How does a binder grip a helical surface where greasy side chains lie among charged ones? This site on a PA2169 family four-helix-bundle protein from Betaproteobacteria posed that problem: covering its leucine, isoleucines and tyrosine also meant approaching acids and bases that are costly to remove from water.

Target sequence: MNNEEIITALNHLIEICKDGEYGFNECARHTSTSGLSQVLQLRAVASQRAADELQALVQEHGGTPERHGSLIGAVHRGWVTVRSGLSSNDDLAMLEECERGEDRAEREYGKALGLELPEPVREVVIRQYESLISHHDQIRSLRDMRKAA

Starting nanobody (VHH): EVQLVESGGGLVQPGGSLRLSCAASGVTSSSSIMGWFRQAPGKGREFVATHVLRSSSTRTNYADSVKGRFTISRDNAGNSVYLQMNSLRAEDTAVYYCLFFSRSSGGGYAKAAYWGQGTQVTVSS

Modelled complex:
């Protein structure tokens, strides 16, 4: 791949990470369960740090890093929390929205793995993908526990 | 040392079916990513599907263009991945490549990225 193609791929993943940062923060604000809120806030920080790392790679390849998610002036539909429809006791609906957002992120990272990325870039993408899968498993487990309750 | 052997390509009429296979040797079953990508003439390599094997769970992802028509699966040992392709269309004509990733214990995280040589799928009347 040439540098322009690499920058485009990285900027797409940056958008995904920035959407996740926003989405997890919004989910954290809408749960009354402090332990769950804390887990979601930590996931938002992890998404921010993932974006920072990818932005540095864009700069190393001579590009202008994406600074924002796809949510320019509006809430992204895959991460939209229905604030008026969600109560403090609707943690299951919250977790389902978080899982939907992580499903999208997992798909987009999966797509990126098939690109002919330079080895240093691919190492970062795979590491972030594995971390994403681990966090997604955690969210799914929490959702499943609340379904059983 | 991972080695990939692809098979199952061929000529098929529109609306027909094919099943692609990719056998991987040297694979550990604890955590791995296998998938299919394709390349049509004059185009870049395109994502088709991935199958992520974890200890007690699996994940599959599909390109929008193949969702509902193609199914990725893996055998019980996790060493072979399959792509069942139904309702084939002319735009599915491409060389299909198997992809495999595993973690390297001694190298970088992505050092063990492997591609097969490809198998041709031609959808033509």
């Amino acid at each position: 791949m040439n540098n322009e193609e690499i920058i485009t791929a990285l900027n797409h993943l940056i958008e995904i990470c920035k959407d996740g940062e926003y989405g997890f923060n919004e989910c954290a604000r809408h749960t009354s369960t402090s332990g769950l809120s804390q887990v979601l806030q930590l996931r938002a920080v992890a998404s921010q740090r993932a974006a920072d790392e990818l932005q540095a790679l864009v700069q190393e390849h001579g590009g202008t890093p994406e600074r924002h998610g796809s949510l320019i002036g509006a809430v992204h539909r895959g991460w939209v929390t229905v604030r008026s429809g969600l109560s403090s006791n609707d943690d299951l609906a919250m977790l389902e929205e978080c899982e939907r957002g992580e499903d999208r992120a997992e798909r987009e990272y999966g797509k990126a793995l098939g690109l002919e990325l330079p080895e240093p870039v691919r190492e970062v993408v795979i590491r972030q993908y594995e971390s994403l899968i681990s966090h997604h498993d955690q969210i799914r487990s929490l959702r499943d526990m609340r379904k059983a309750a | 040392e991972v080695q990939l052997v692809e098979s199952g390509g061929g000529l098929v009429q529109p609306g027909g079916s094919l099943r692609l296979s990719c056998a991987a040797s040297g694979v550990t079953s604890s955590s791995s990513i296998m998938g299919w990508f394709r390349q049509a003439p004059g185009k870049g390599r395109e994502f088709v599907a991935t199958h992520v094997l974890r200890s007690s769970s699996t994940r599959t992802n599909y390109a929008d263009s193949v969702k509902g028509r193609f199914t990725i699966s893996r055998d019980n040992a996790g060493n072979s991945v399959y792509l069942q392709m139904n309702s084939l269309r002319a735009e599915d004509t491409a060389v299909y490549y198997c992809l495999f990733f595993s973690r390297s214990s001694g190298g970088g995280y992505a050092k063990a990225a492997y591609w097969g040589q490809g198998t041709q799928v031609t959808v033509s009347s």

Nothing was measured experimentally; all structures and binding effects were computed. Numbering is sequential along each chain, not by an antibody scheme.

Initially, the binder's CDR1 touched target Y129, CDR2 reached E106 and D137, CDR3 lay around I126 and E130, and the framework rested near G114. Each mutant altered the baseline, the best binder up to that point.

## Mutant 1: R103L and K111A

In CDR3, R103 formed a salt bridge with target E130, while binder K111 grazed target E119. Computed binding went down sharply. No reliable complex emerged, possibly because the loop had lost two positive charges near acids.

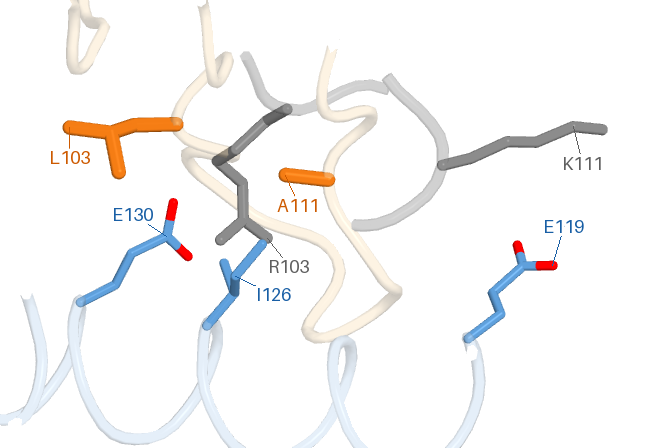
R103L and K111A overlaid on the baseline pose near target E119, I126 and E130, with old side chains gray, new ones orange and target residues blue. Here and below, any dashes link polar atoms that lie close in one sampled model; the text goes by what most predictions agree on, which may be fewer bonds.

## Mutant 2: R103F and K111R

The same binder residues, beside target E130 and E119, now became phenylalanine and arginine. Predicted binding improved, making this the baseline.

In a shifted pose, F103 packed against target E130 and I133, while R111 touched I126 and took over the E130 salt bridge. Binder R59 gained contact with target H136, though binder R45 lost its bridge to E116. The pair probably helped by adding nonpolar contact while keeping E130 paired.

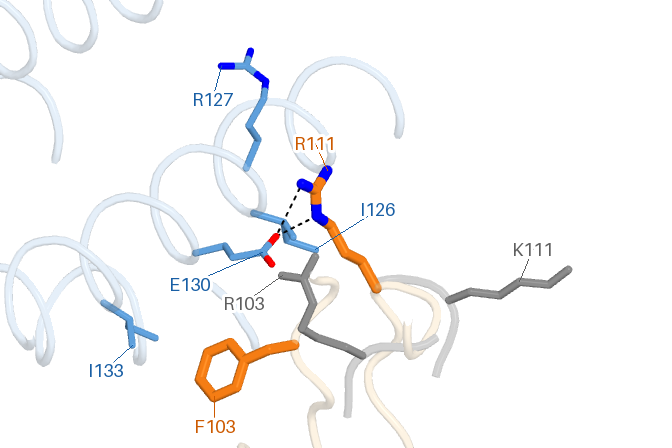
R103F and K111R near target I126, E130 and I133, with the old binder overlaid on the new pose.

## Mutant 3: R59K and R111Y

R59 in CDR2 bridged target E106 and D137 and hydrogen-bonded to H136; R111 paired with E130. Predicted binding was greatly reduced, and the binder could not be placed with confidence. Lysine has less hydrogen-bonding reach than arginine and tyrosine lacks its charge, so either could have been responsible.

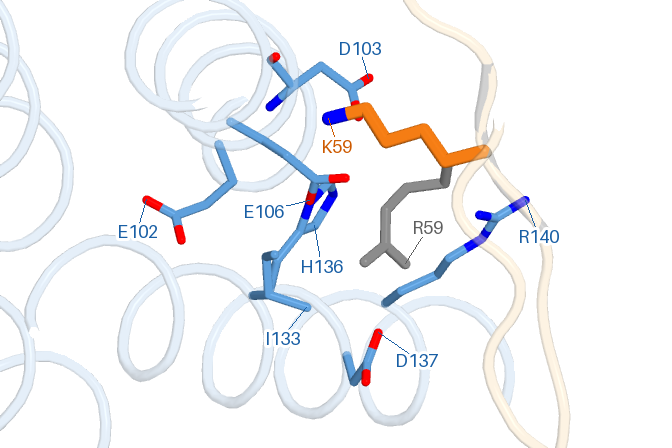
R59K overlaid on the baseline pose near target E106, H136 and D137.

## Mutant 4: S57A and S104R

S57 in CDR2 brushed target D137, and S104 in CDR3 had no stable partner. Predicted binding was essentially unchanged, so the baseline stayed. R104 formed a salt bridge with target E130, but binder R111 lost its packing against I126, among other small changes. Another partner for an already paired acid may have offered little.

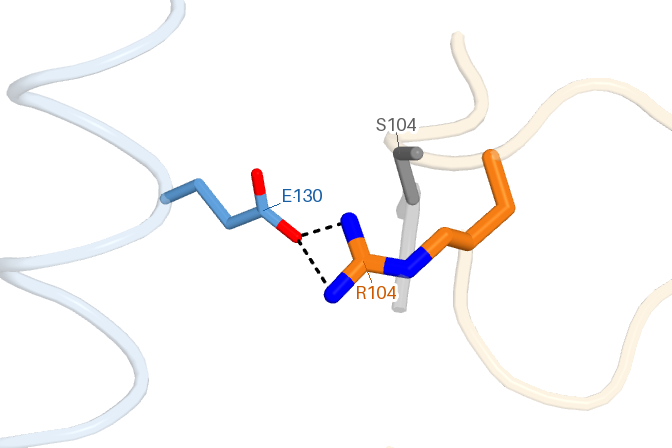
S104R beside target E130.

## Mutant 5: R54H and F103H

R54 in CDR2 paired with target D137 and lay against I133, while F103 covered E130 and I133. This mutant was far inferior by the score. It gave no dependable pose; mostly neutral, polar histidine may have replaced neither the charge nor the greasy ring.

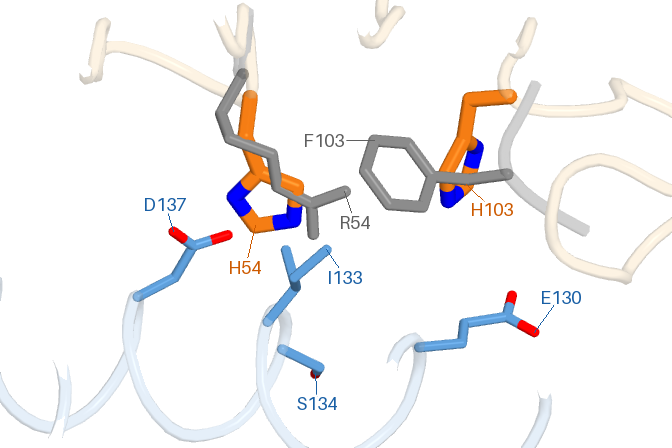
R54H and F103H overlaid on the baseline pose near target E130, I133 and D137.

## Mutant 6: R54T and R111Y

These arginines formed salt bridges with target D137 and E130, respectively. Computed binding fell steeply, leaving no trustworthy contacts to inspect. Giving up both bridges together may have cost too much.

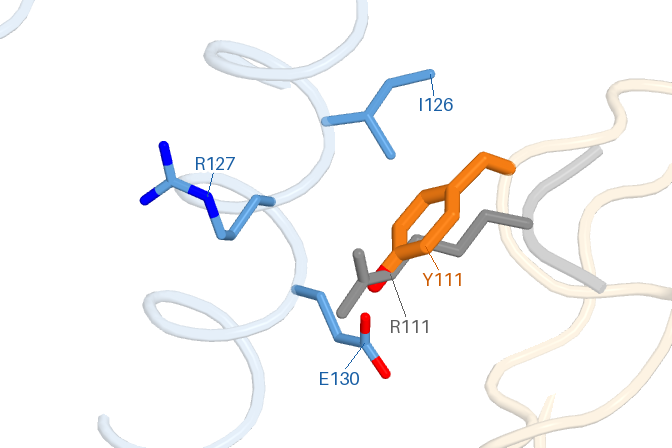
R111Y overlaid on the baseline pose near target I126, R127 and E130.

## Mutant 7: R59V and F101N

R59 linked target E106, H136 and D137, and F101 in CDR3 rested on I126. The pair was expected to hurt badly. No clear pose resulted, plausibly because valine could not pair with acids and asparagine suited isoleucine poorly.

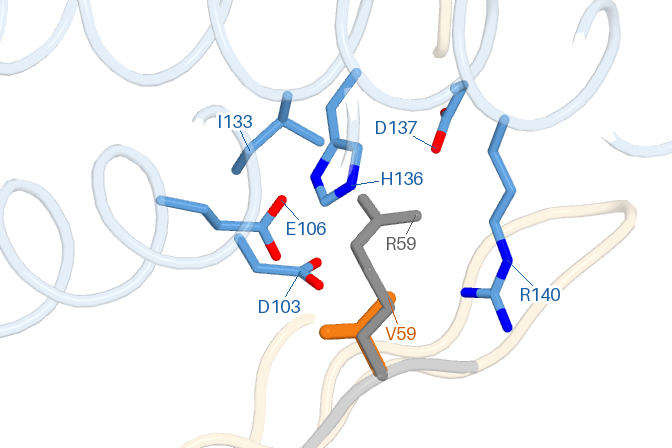
R59V overlaid on the baseline pose near target E106, H136 and D137.

## Mutant 8: R59E and F103L

R59 sat between target E106 and D137, with F103 against E130 and I133. Predicted binding dropped heavily, and the model settled on no convincing complex. Repulsion between glutamate and the target's acids was a likely cause, though losing the ring could also have mattered.

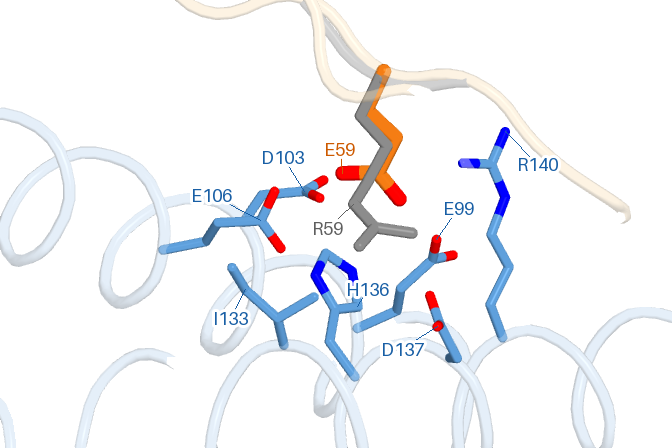
R59E overlaid on the baseline pose near target D103, E106 and D137.

## Mutant 9: R54T and S104A

R54 contacted target I133 and D137, whereas S104 had no lasting contact. Computed binding went up, and both mutations entered the baseline.

T54 hydrogen-bonded to target D137, as did binder S57, while A104 remained without a steady partner. Small hydroxyl groups may have fitted around this acid better than a long arginine. The result also cast suspicion on R111Y in mutant 6.

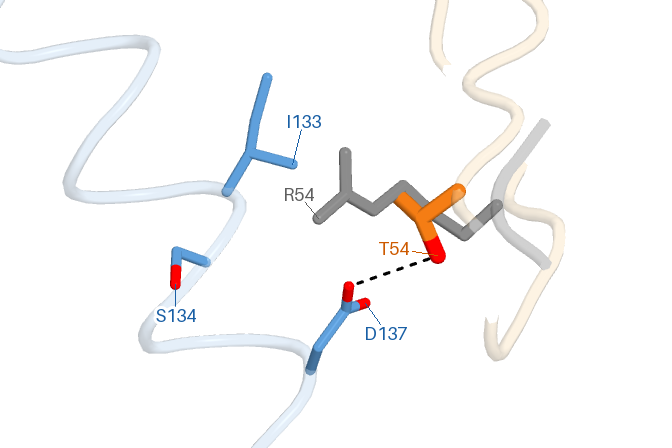
R54T beside target I133, S134 and D137.

## Mutant 10: V52Y and S57H

In CDR2, V52 lightly touched target E106 and I133, and S57 hydrogen-bonded to D137. Predicted binding was much reduced. With no reliable pose, crowding by two larger side chains was only a guess at the cause.

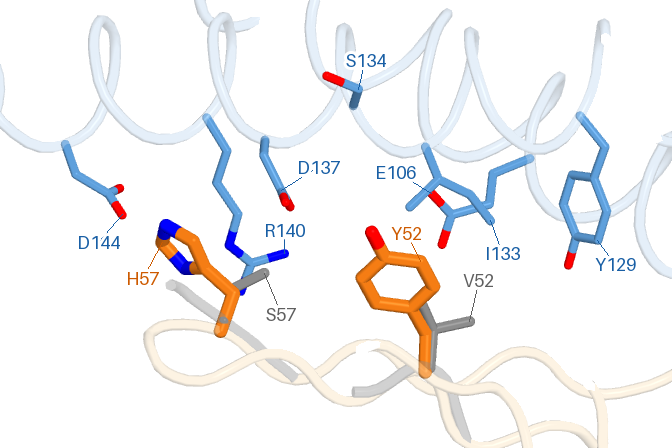
V52Y and S57H overlaid on the baseline pose near target E106, I133 and D137.

## Mutant 11: R59N and R111Y

R59 still held target E106, H136 and D137, while R111 lay along I126 and paired with E130. By the score, the result was far inferior. Placement was uncertain, perhaps because neither neutral replacement could sustain a salt bridge.

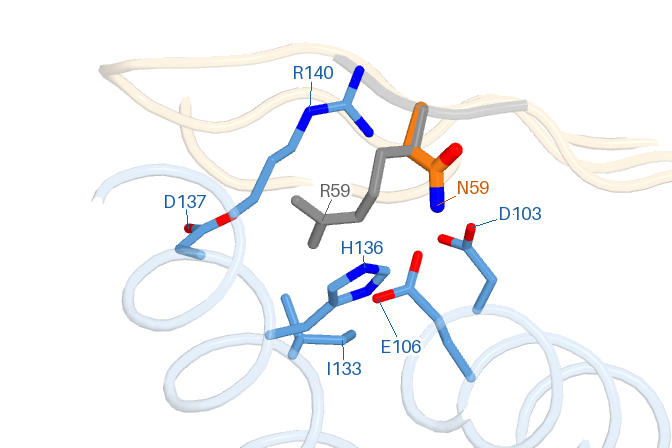
R59N overlaid on the baseline pose near target E106, H136 and D137.

## Mutant 12: T58G and R111Y

T58 in CDR2 only skimmed target R140; R111 engaged I126 and E130. Computed binding went far down, with no credible complex. Every pairing with R111Y had now fared badly, suggesting that the arginine mattered, although glycine could also have loosened CDR2.

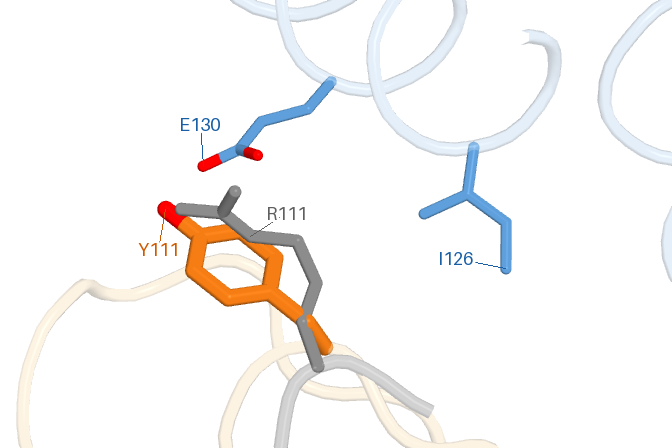
R111Y overlaid on the baseline pose near target I126 and E130.

## Mutant 13: I33T and A113L

I33 in CDR1 packed against target Y129 and I133, while A113 in CDR3 hardly reached R122. Predicted binding improved greatly, and this became the baseline.

T33 kept contact with target Y129 and added a hydrogen bond to it, and binder L113 met target L113. Elsewhere, binder V52 settled against target I133, while F101 and the A104 backbone engaged E130. A polar partner for tyrosine and a greasy one for leucine both made sense, but their contributions could not be separated.

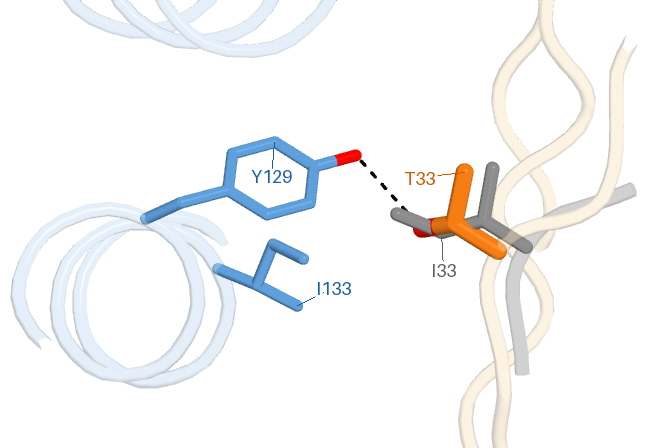
I33T beside target Y129 and I133.

## Mutant 14: S57I and S105A

S57 hydrogen-bonded to target D137, and S105 in CDR3 bonded to E130 through both backbone and side chain. These changes were expected to hurt severely. I57 pressed against target D137 and R140 without the hydrogen bond, and A105 lost steady contact. Nonpolar packing apparently could not replace hydroxyls beside these acids.

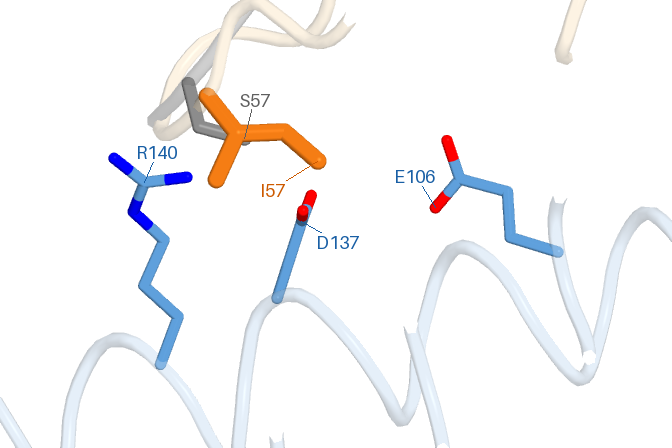
S57I beside target E106, D137 and R140.

## Mutant 15: S57H and R59T

Both original residues engaged target D137, with R59 also holding E106 and H136. Computed binding declined sharply. H57 hydrogen-bonded to target E106 and D137, but T59 scarcely reached D103 and E106. The new bonds seemingly did not compensate for the lost salt bridges.

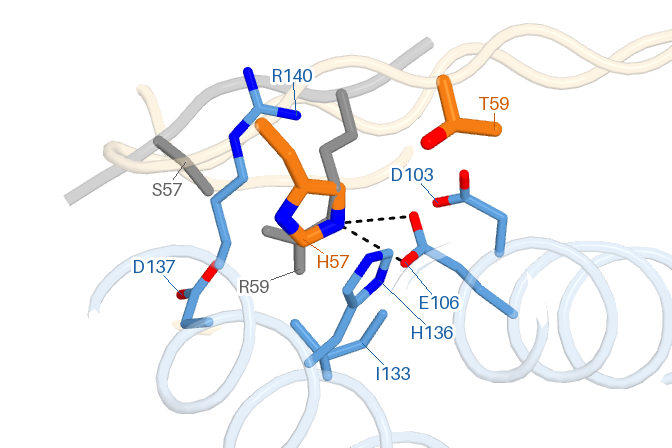
S57H and R59T near target E106, H136, D137 and R140.

## Mutant 16: R59K and S105D

R59 spanned target E106 and D137, and S105 bonded to E130. Predicted binding was strongly reduced. The pose shifted: K59 paired with target D103 instead, D105 had no stable contact, and the leucine pair separated. Charge alone may have been insufficient at binder position 59, and target E130 may have repelled the aspartate.

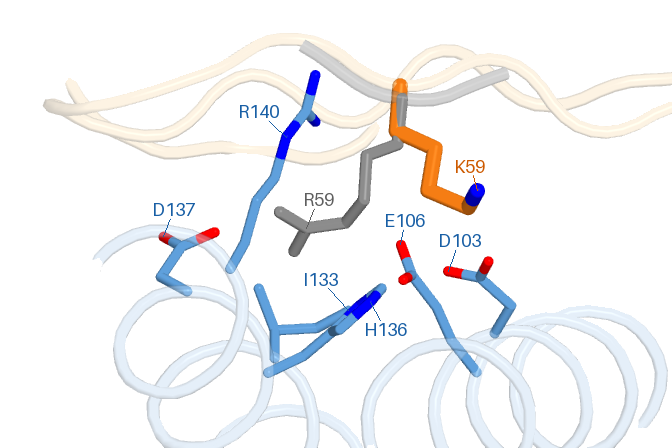
R59K near target D103, E106 and D137.

## Mutant 17: T33R and R111L

T33 hydrogen-bonded to target Y129, while R111 lay against I126 and R127 and bridged to E130. The mutant was far inferior by the score and had no dependable pose. Crowding near target Y129 and loss of the bridge were both plausible causes.

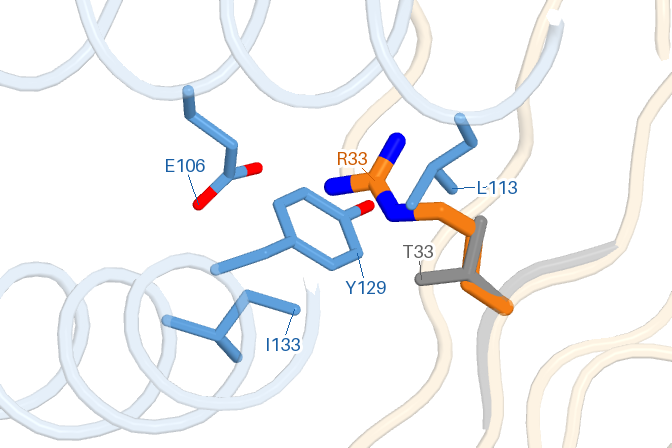
T33R overlaid on the baseline pose near target L113, Y129 and I133.

## What the predictions favored

The best design was mutant 13, which carried I33T, R54T, R103F, S104A, K111R and A113L. Its predicted binding was far better than the start's, and its interface was modelled with confidence.

Final sequence: EVQLVESGGGLVQPGGSLRLSCAASGVTSSSSTMGWFRQAPGKGREFVATHVLTSSSTRTNYADSVKGRFTISRDNAGNSVYLQMNSLRAEDTAVYYCLFFSFASGGGYARALYWGQGTQVTVSS

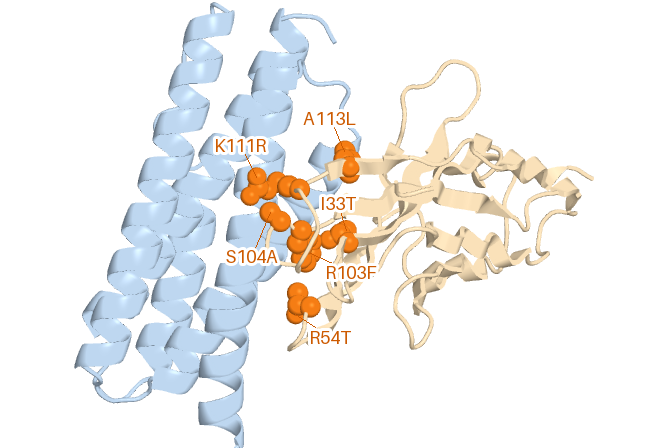
The final complex, with the target pale blue, the binder pale orange and side chains that differ from the start as orange spheres.

The predictions favored a suitable partner for each central acid. Binder arginines at 59 and 111 paired with target E106/D137 and E130, respectively. Small hydroxyl residues supported them: T54, S56 and S57 around target D137, and S105 at E130. Binder T33 similarly bonded to target Y129.

Nonpolar side chains covered the rest, with binder F101 on target I126 and Y129, F103 on I133, and L99 and L113 on target L113. Framework F37, F47 and W115, never varied, rested on the target's K111 and G114 patch.

Because mutations came in pairs, lessons about single positions remained inferences. The predictions argued against replacing either arginine, even with lysine at 59, putting acids opposite acids, making the phenylalanines polar, or trading hydrogen-bonding serines for greasy side chains.